# Sequential substitutions in a minibinder for a DUF2507 domain-containing protein

The target is a DUF2507 domain-containing protein from Bacillaceae.

Target sequence: MQKKMQEFDKDYMEQLITHGAGHDILRFVSLPDLLGENASSILYVMGKKLARKVNPTSMEQVEDFFIQMGWGNLSLIKQKRHEMTFELSGAPVVHRWNVGVGQEYRMEAGFLAASIEQIKELACECVDENVPKKEHVQFNVYFAKED

Starting binder sequence: MRRRDRRARRSDRRRRRDLLRLAREPKSLARALREAARAGGPFADQYEHLYEYVKEQVERMRREFFR

Folding the sequences together gives this model.
Amino acid sequence: MQKKMQEFDKDYMEQLITHGAGHDILRFVSLPDLLGENASSILYVMGKKLARKVNPTSMEQVEDFFIQMGWGNLSLIKQKRHEMTFELSGAPVVHRWNVGVGQEYRMEAGFLAASIEQIKELACECVDENVPKKEHVQFNVYFAKED
Amino acid sequence: MRRRDRRARRSDRRRRRDLLRLAREPKSLARALREAARAGGPFADQYEHLYEYVKEQVERMRREFFR
């Protein structure tokens, strides 16, 4: 039996089984509806808190977690001195778009920001942006500038 | 204007738009949580705790991104 149920390692995550519809309805329909006008802020904070519990130490672990959670395939598409741009793609993202859910990925943006901050030890923030023409999500990660 | 300069301007505008959005959105939540905590009901301590967490996000934005 696994002794560290709260640390969200690979073995812990593999023991959690759920249906994709269960996640999608809760995450993209019910929770935002309950949270109302403050949903974006609360979801962003929830994502940051989750990242601190999961505590990924590499971008590979972050990408793996996105897959395990059914969030989508995360890949880096552009890097600048004070900015990283990721895309979130794959069947889960396309399916949510097609059925009219997945209008925001704010919790996932918070998770990504806190994870990158832990890995790089640089203050950063992240904004999600839908890219309708490609049926995927873009994450814009910004690092604090010197001076 | 050169093509590189136009791209740099668009990137700067996107960054500013995105960071301002992240700085503004938690302010309404912080006010609501503080008000709920001050109302003194059975969950006042929990509302105060959440308020402090959201307040840190606002202060972090000011400290790190909007000096």

The structures and outcomes below are all computed, not measured: each effect comes from comparing how a structure prediction model scores the interfaces.

## 1. M1L/M61I

The first mutant carries two substitutions. M1 lies in the binder's N-terminal loop and has no lasting contact with the target. M61, on helix 2, rests against strand residue E125 of the target.

If M1L/M61I is introduced into the binder, binding to the target is predicted to improve, and the mutant becomes the running best. L1 still touches nothing, and I61 stays against E125. Elsewhere, binder S28 gains a hydrogen bond to target E37, while Y53, Q57 and E64 each lose a contact. The contact changes do not account for the gain, and the two substitutions cannot be separated.

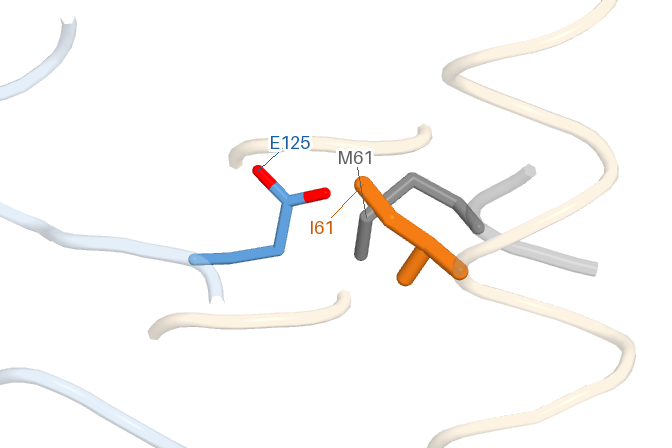
Close-up of M61I, with the old side chain in gray, the new one in orange and target residue E125 in blue. Only one of the repeated predictions is pictured each time, with dashes for its possible hydrogen bonds; the discussion ignores those that don't recur across predictions.

## 2. R60Q/I61L

Both substitutions fall on helix 2. R60 forms salt bridges with target E117 and E125, and its side chain hydrogen-bonds to the backbone of C124, although target K48 places a like charge nearby. I61 packs against E125.

Versus the running best, R60Q/I61L is predicted to bind worse, so the running best stands. Q60 makes no lasting contact, L61 still packs against E125, and binder Q57 loses its hydrogen bond to K48. A likely reason is the loss of a positive charge beside two acidic residues, though I61L may contribute.

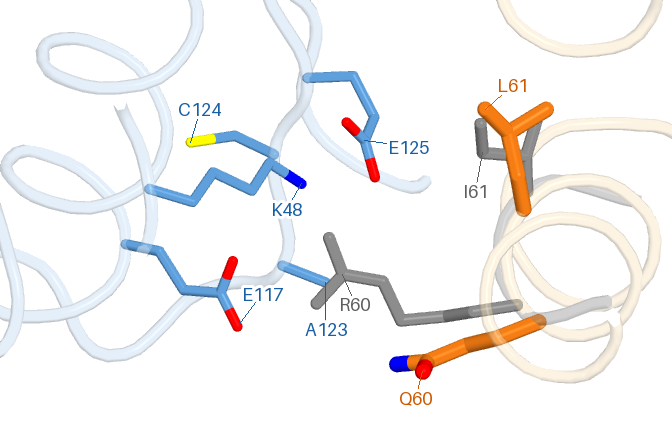
Close-up of R60Q/I61L, with target residues K48, E117, A123, C124 and E125.

## 3. P26Q

P26 sits on helix 1, where it only grazes S41 on a target helix. The substitution puts a longer, polar side chain in its place.

With P26Q, the binder is expected to bind more tightly, and this mutant becomes the running best. The Q26 side chain hydrogen-bonds to the backbone of S41 and also packs against that residue. Some neighboring contacts disappear: L22 with V127, S28 with E37, and the L29 backbone with N38. The gain probably reflects glutamine's ability to form a hydrogen bond that proline's side chain cannot.

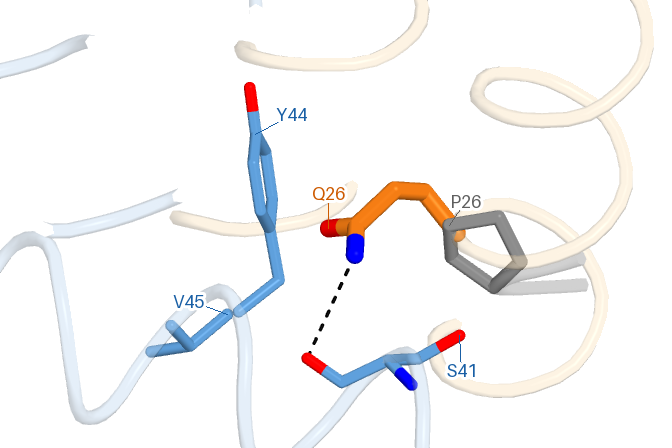
Close-up of P26Q, with target residues S41, Y44 and V45.

## 4. S28Q

S28, also on helix 1, hydrogen-bonds to N38 in a target loop. Glutamine keeps the polar character but adds length.

Predicted binding affinity following S28Q turns out essentially unchanged, and the running best is kept. Q28 lies near E37 and N38 but makes only slight contact with either. The serine hydrogen bond therefore seems to contribute little, perhaps because it lies among other polar groups that can be satisfied in other ways.

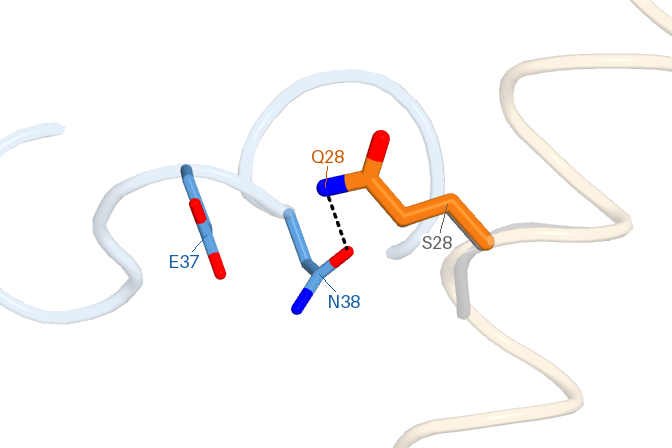
Close-up of S28Q, with target residues E37 and N38.

## 5. R14K

R14 is on helix 1, at the fringe of a group of target strand residues: E83, Q138, N140 and Y142. Its contacts with all four are slight. Lysine preserves the positive charge.

The predicted interaction between the target and the R14K variant is largely unaffected, so the running best does not change. K14 forms a salt bridge with target E129, while binder S11 loses its hydrogen bond to E83 and D18 loses one to N140. The new ion pair may simply offset these losses.

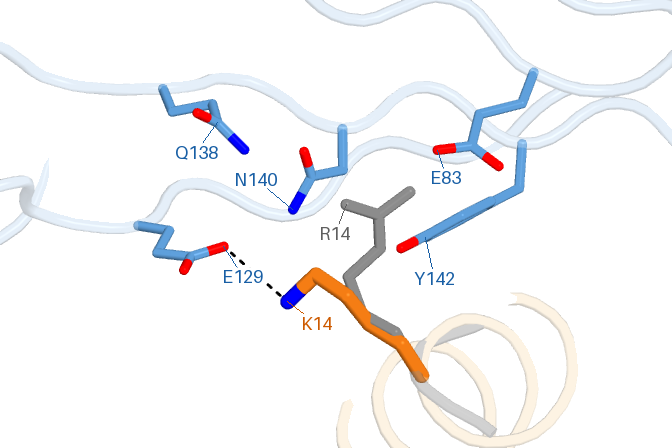
Close-up of R14K, with target residues E83, E129, Q138, N140 and Y142.

## 6. R15K

R15, the next residue on helix 1, is more deeply engaged. Its side chain hydrogen-bonds to the backbones of target H82 and F143 and packs against Y142 and K145, despite sharing a charge with K145. Here too, lysine preserves the charge.

If R15K is introduced into the binder, binding to the target is predicted to weaken, and the running best stands. K15 keeps Y142 and the hydrogen bond to the F143 backbone but loses H82 and K145. Binder D18, E64 and F65 also lose contacts, while Y53 gains packing on K49. Arginine's larger group, with more hydrogen-bonding positions, probably serves this site better than lysine's single amine.

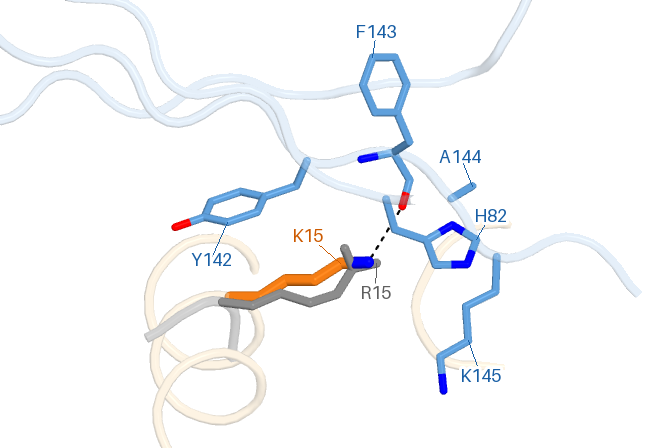
Close-up of R15K, with target residues H82, Y142, F143, A144 and K145.

## 7. L19F/E25D/L29V

Three helix 1 residues change together. L19 packs against target E125 and Y142. E25 forms a salt bridge with R106, and its backbone hydrogen-bonds to S41. L29 packs against N38, S41 and I42. Phenylalanine is bulkier than the residue it replaces, while aspartate and valine are each smaller.

Versus the running best, L19F/E25D/L29V is predicted to bind far worse and is not carried forward. The model does not place this mutant reliably, so its new contacts cannot be read. Altered side-chain size at three contact positions is a plausible cause, but the result does not show which substitution matters most.

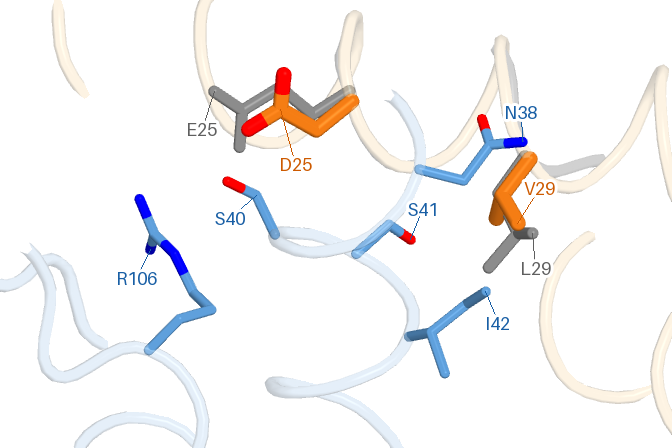
Close-up of E25D and L29V, with target residues N38, S40, S41, I42 and R106.

## 8. L19I

This mutant changes L19 alone. The leucine packs against target E125 and Y142, and isoleucine has the same number of carbons in a different branching pattern.

With L19I, the binder is expected to bind less tightly, so the running best is retained. I19 still reaches both E125 and Y142. The recorded losses lie elsewhere: D18 with N140, the E64 backbone with the K145 backbone, and F65 with A123. Leucine's shape may fit this position better, since the two side chains are equally greasy.

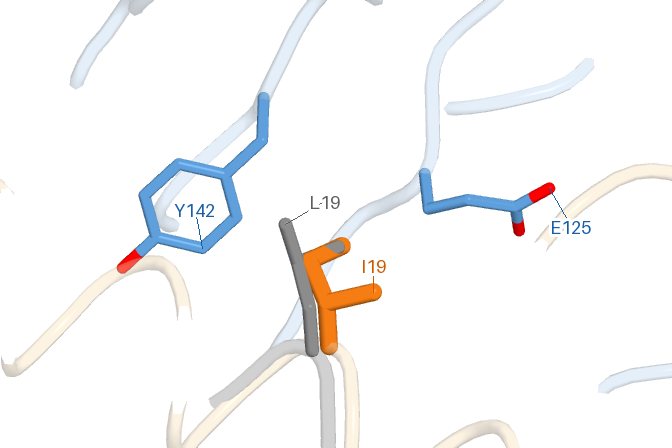
Close-up of L19I, with target residues E125 and Y142.

## 9. F65I

F65 lies in the loop after helix 2. Its aromatic ring packs against a broad patch of the target: A123, C124, E125, Y142, F143 and A144. Isoleucine is also hydrophobic, but smaller and not aromatic.

Predicted binding affinity following F65I turns out lower, and the running best remains in place. I65 makes no lasting contact with the target, and the backbone hydrogen bond between binder E64 and target K145 is lost as well. The smaller side chain probably cannot cover the patch that the ring fills.

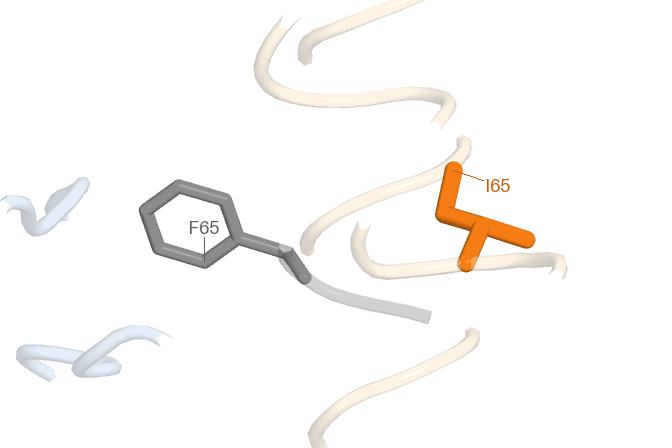
Close-up of F65I, with the old binder laid onto the new pose and no target residue close enough to be drawn.

## 10. I61V

I61, on helix 2, packs against target E125. Valine is also branched but is shorter by one carbon.

The predicted interaction between the target and the I61V variant is about as favorable as before, so the running best is unchanged. V61 still packs against E125, although Q26, on the other helix, loses its hydrogen bond to the S41 backbone. The likely explanation is that a slightly smaller hydrophobic side chain still covers E125 adequately.

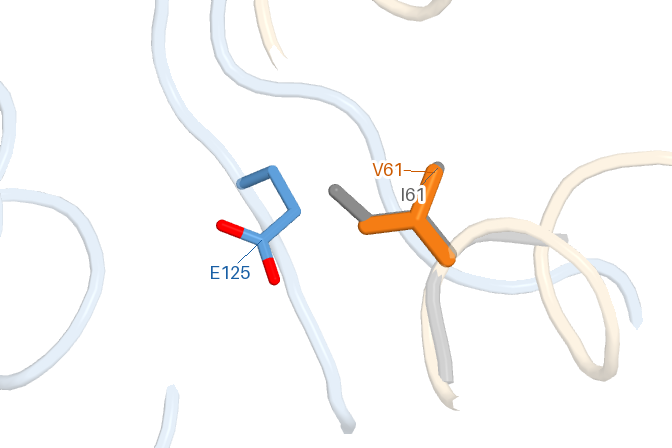
Close-up of I61V, with target residue E125.

## 11. L19R/E64L

This mutant reverses the character of two positions. L19, packed against target E125 and Y142, becomes charged. E64, on helix 2, becomes hydrophobic; in the running best its backbone hydrogen-bonds to the backbone of K145.

If L19R/E64L is introduced into the binder, binding to the target is predicted to weaken greatly, and the running best stands. R19 has no lasting contact. L64 packs against E125, F143 and A144, while F65 loses A123, C124 and E125. The loss of a hydrophobic side chain at position 19 is a likely contributor, but the effect of E64L cannot be separated from it.

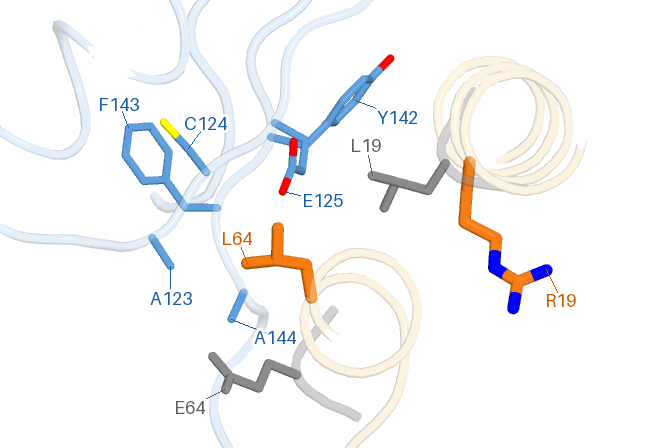
Close-up of L19R/E64L, with target residues A123, C124, E125, Y142, F143 and A144.

## 12. Y53F/Q57D

Both residues are on helix 2, facing a target helix. Y53 packs against V45, and Q57 hydrogen-bonds to K48. The first substitution removes a hydroxyl group, and the second introduces a negative charge.

Versus the running best, Y53F/Q57D is predicted to bind worse and is set aside. F53 packs more widely, on V45, K48 and K49. D57 forms a salt bridge with K48 but also sits near E125, a like charge. R60 loses its hydrogen bond to the C124 backbone, and S28 loses its bond to N38. Repulsion between D57 and E125 may outweigh the new attraction, although the contribution of Y53F is unknown.

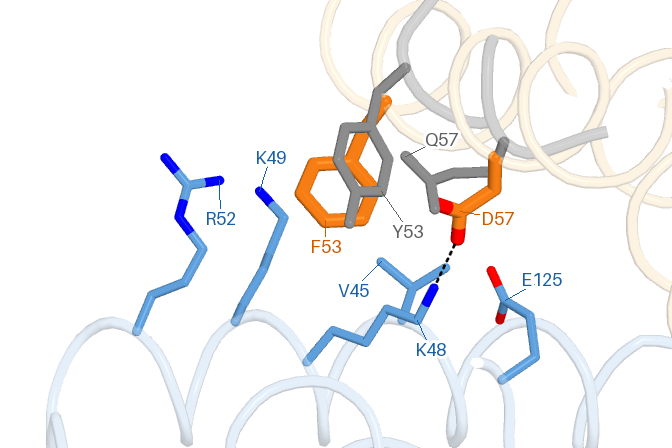
Close-up of Y53F/Q57D, with target residues V45, K48, K49, R52 and E125.

## 13. R15L/Q57F

Two polar residues on different helices become hydrophobic. R15 hydrogen-bonds to the backbones of target H82 and F143 and packs against Y142 and K145. Q57 hydrogen-bonds to K48.

With R15L/Q57F, the binder is expected to bind far less tightly, so the running best is kept. The predicted placement is too uncertain for new contacts to be described. Neither new side chain can form the hydrogen bonds of the one it replaces, which may explain the drop, but the two effects remain entangled.

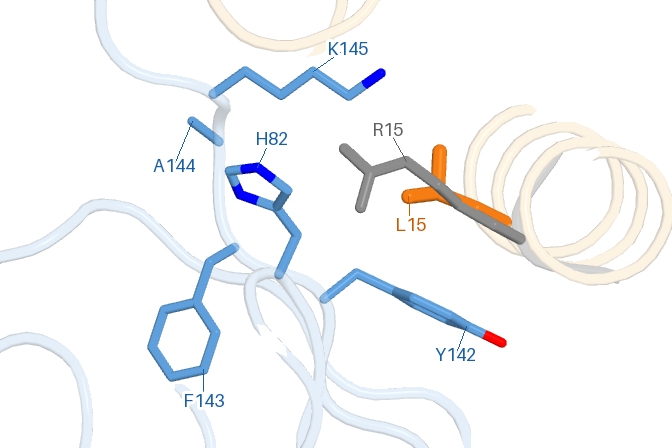
Close-up of R15L, with target residues H82, Y142, F143, A144 and K145.

## 14. D5E/E35A/E64R

D5 and E35, both on helix 1, have no lasting contact with the target. E64, on helix 2, hydrogen-bonds through its backbone to the backbone of K145. The mutant lengthens one acid, removes another and reverses the charge at position 64.

Predicted binding affinity following D5E/E35A/E64R turns out higher, and this mutant becomes the running best. E5 and A35 still touch nothing, and R64 keeps the same backbone hydrogen bond to K145. The contacts therefore do not explain the improvement, and none of the three substitutions can be credited on its own.

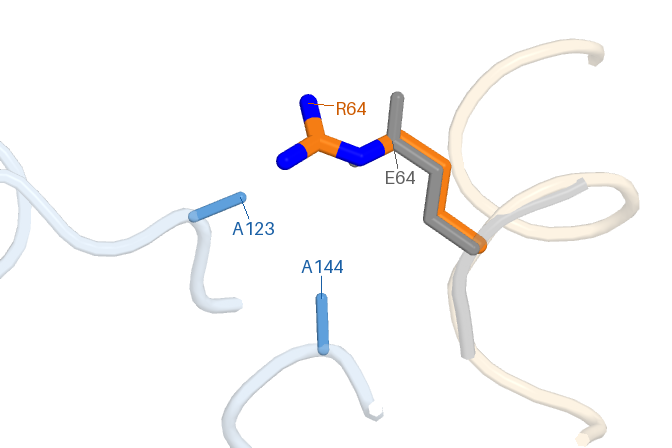
Close-up of E64R, with target residues A123 and A144.

## 15. R15E/R60F/R67D

Three arginines are replaced. R15 bonds to the backbones of target H82 and F143 and packs against Y142 and K145. R60 forms salt bridges with E117 and E125, bonds to the C124 backbone and packs against A123. R67, at the C-terminus, only skims K145, E146 and D147.

The predicted interaction between the target and the R15E/R60F/R67D variant suffers badly, and the running best stands. E15 retains packing on Y142 but now lies near E83, a like charge. F60 packs against A123, C124, E125, F143 and A144, while D67 has no lasting contact. Losing positive charge near acidic target residues is the likeliest common cause, even though F60 gains packing.

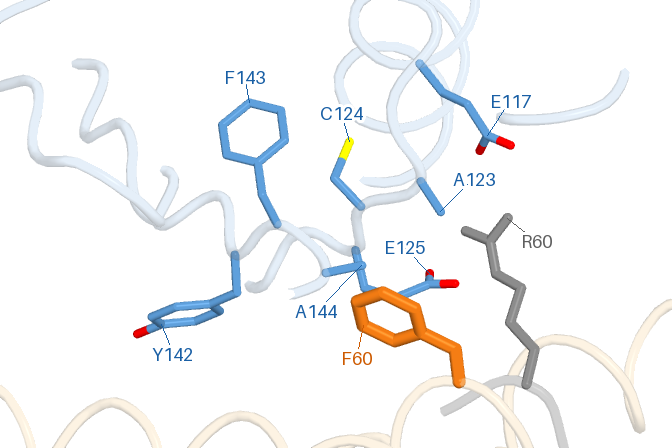
Close-up of R60F, with target residues E117, A123, C124, E125, Y142, F143 and A144.

## 16. D18A

D18 is on helix 1. It hydrogen-bonds to target N140 and Y142 and packs against V127 and Y142, but it also lies close to E129, another acid. Alanine removes both the charge and the polar group.

If D18A is introduced into the binder, binding to the target is predicted to stay about the same, so the running best is unchanged. A18 keeps its packing on V127 and Y142 but loses the hydrogen bonds, and S11 loses its bond to E83. Relief from the repulsion by E129 may compensate for those losses.

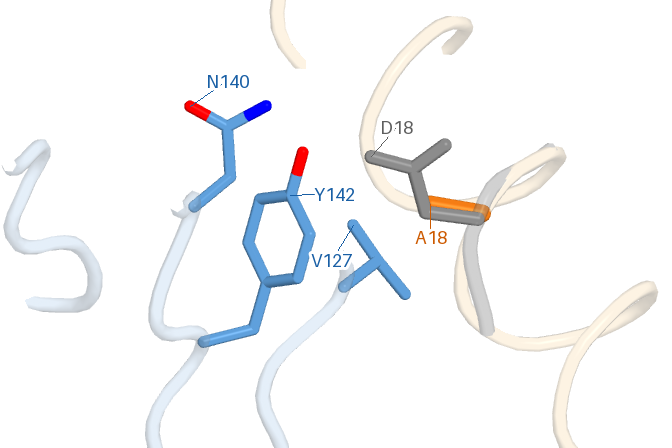
Close-up of D18A, with target residues V127, N140 and Y142.

## 17. Q26R

Q26, on helix 1, uses its side chain to hydrogen-bond to the S41 backbone. Arginine is longer and positively charged.

Versus the running best, Q26R is predicted to bind worse and is not carried forward. R26 packs against Y44 and forms a salt bridge with E125, and its own backbone now hydrogen-bonds to S41. It also lies near K48, while L22 loses Y44, Y53 loses its bond to R52, and Q57 loses its bond to K48. Repulsion from K48 is one likely cost that the new salt bridge does not repay.

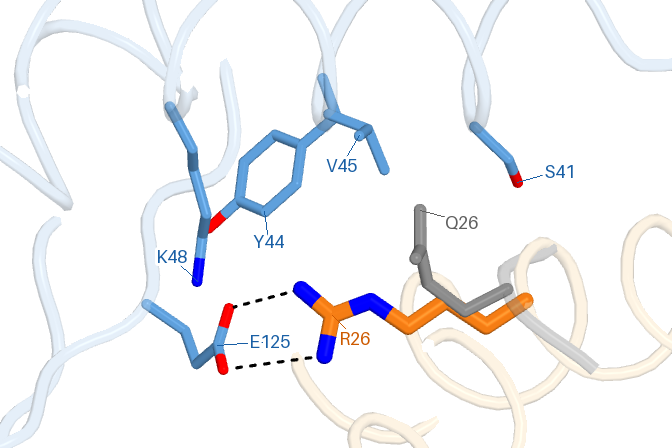
Close-up of Q26R, with target residues S41, Y44, V45, K48 and E125.

## 18. S11D/R60H

S11, on helix 1, hydrogen-bonds to target E83. R60, on helix 2, forms salt bridges with E117 and E125, bonds to the C124 backbone and packs against A123.

With S11D/R60H, the binder is expected to bind less tightly, and the running best is retained. D11 forms salt bridges with K78 and K80 but lies near E83, a like charge. H60 has no lasting contact, L19 loses E125, and Y53 loses its bond to R52. The loss of arginine's ion pairs probably outweighs the new ones at position 11, although the substitutions were not tested apart.

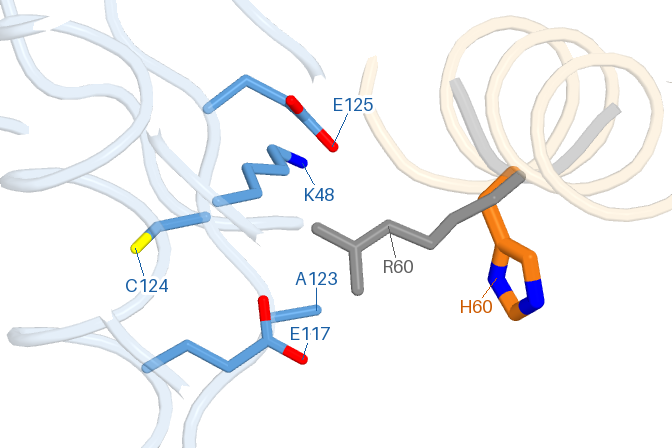
Close-up of R60H, with target residues K48, E117, A123, C124 and E125.

## Overall best design

The overall best is the D5E/E35A/E64R mutant, which also carries M1L, M61I and P26Q. It is predicted to bind far better than the starting binder.

Final binder sequence: LRRRERRARRSDRRRRRDLLRLAREQKSLARALRAAARAGGPFADQYEHLYEYVKEQVERIRRRFFR

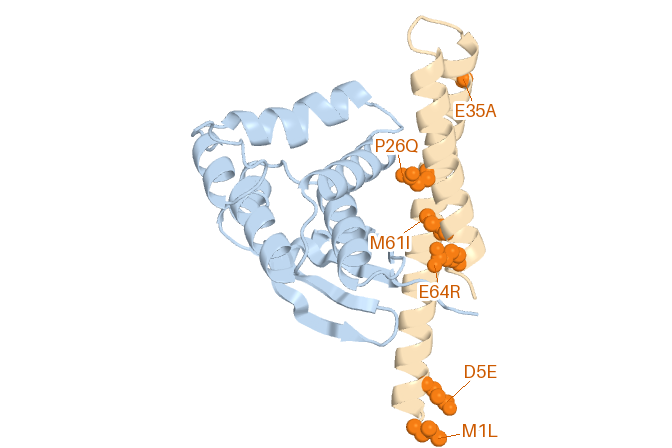
The whole final complex, with the target in pale blue, the binder in pale orange and the side chains that differ from the start shown as orange spheres.

## What this target wants from a binder

The predictions favor arginine at positions 15 and 60. At 15, even lysine is predicted to weaken binding. At 60, glutamine, phenylalanine and histidine all appear in weaker mutants, always alongside other substitutions. Arginine suits the acidic pair E117 and E125 and can also reach exposed backbone.

Hydrophobic contacts need the right shape as well as greasiness. Leucine is favored at 19 over isoleucine, and phenylalanine at 65 over isoleucine, each in a single substitution. Position 61 is more forgiving: isoleucine and valine are predicted to perform alike. L22 also packs into the interface but was never varied, and E25 and L29 changed only in a group, so their individual needs remain open.

At 26, a neutral side chain that can hydrogen-bond to the S41 backbone is favored over both proline and arginine. Glutamine at 57 pairs with K48; aspartate and phenylalanine there accompany weaker predictions, but only in combination. Positions 14, 18 and 28 tolerate the single changes tried, so they offer room for variation.

The main things to avoid are losing positive charge near E117 and E125, adding it beside K48, and shrinking the aromatic contact at 65. New contacts alone are a poor guide: several mutants gain packing or salt bridges and are still predicted to bind less well.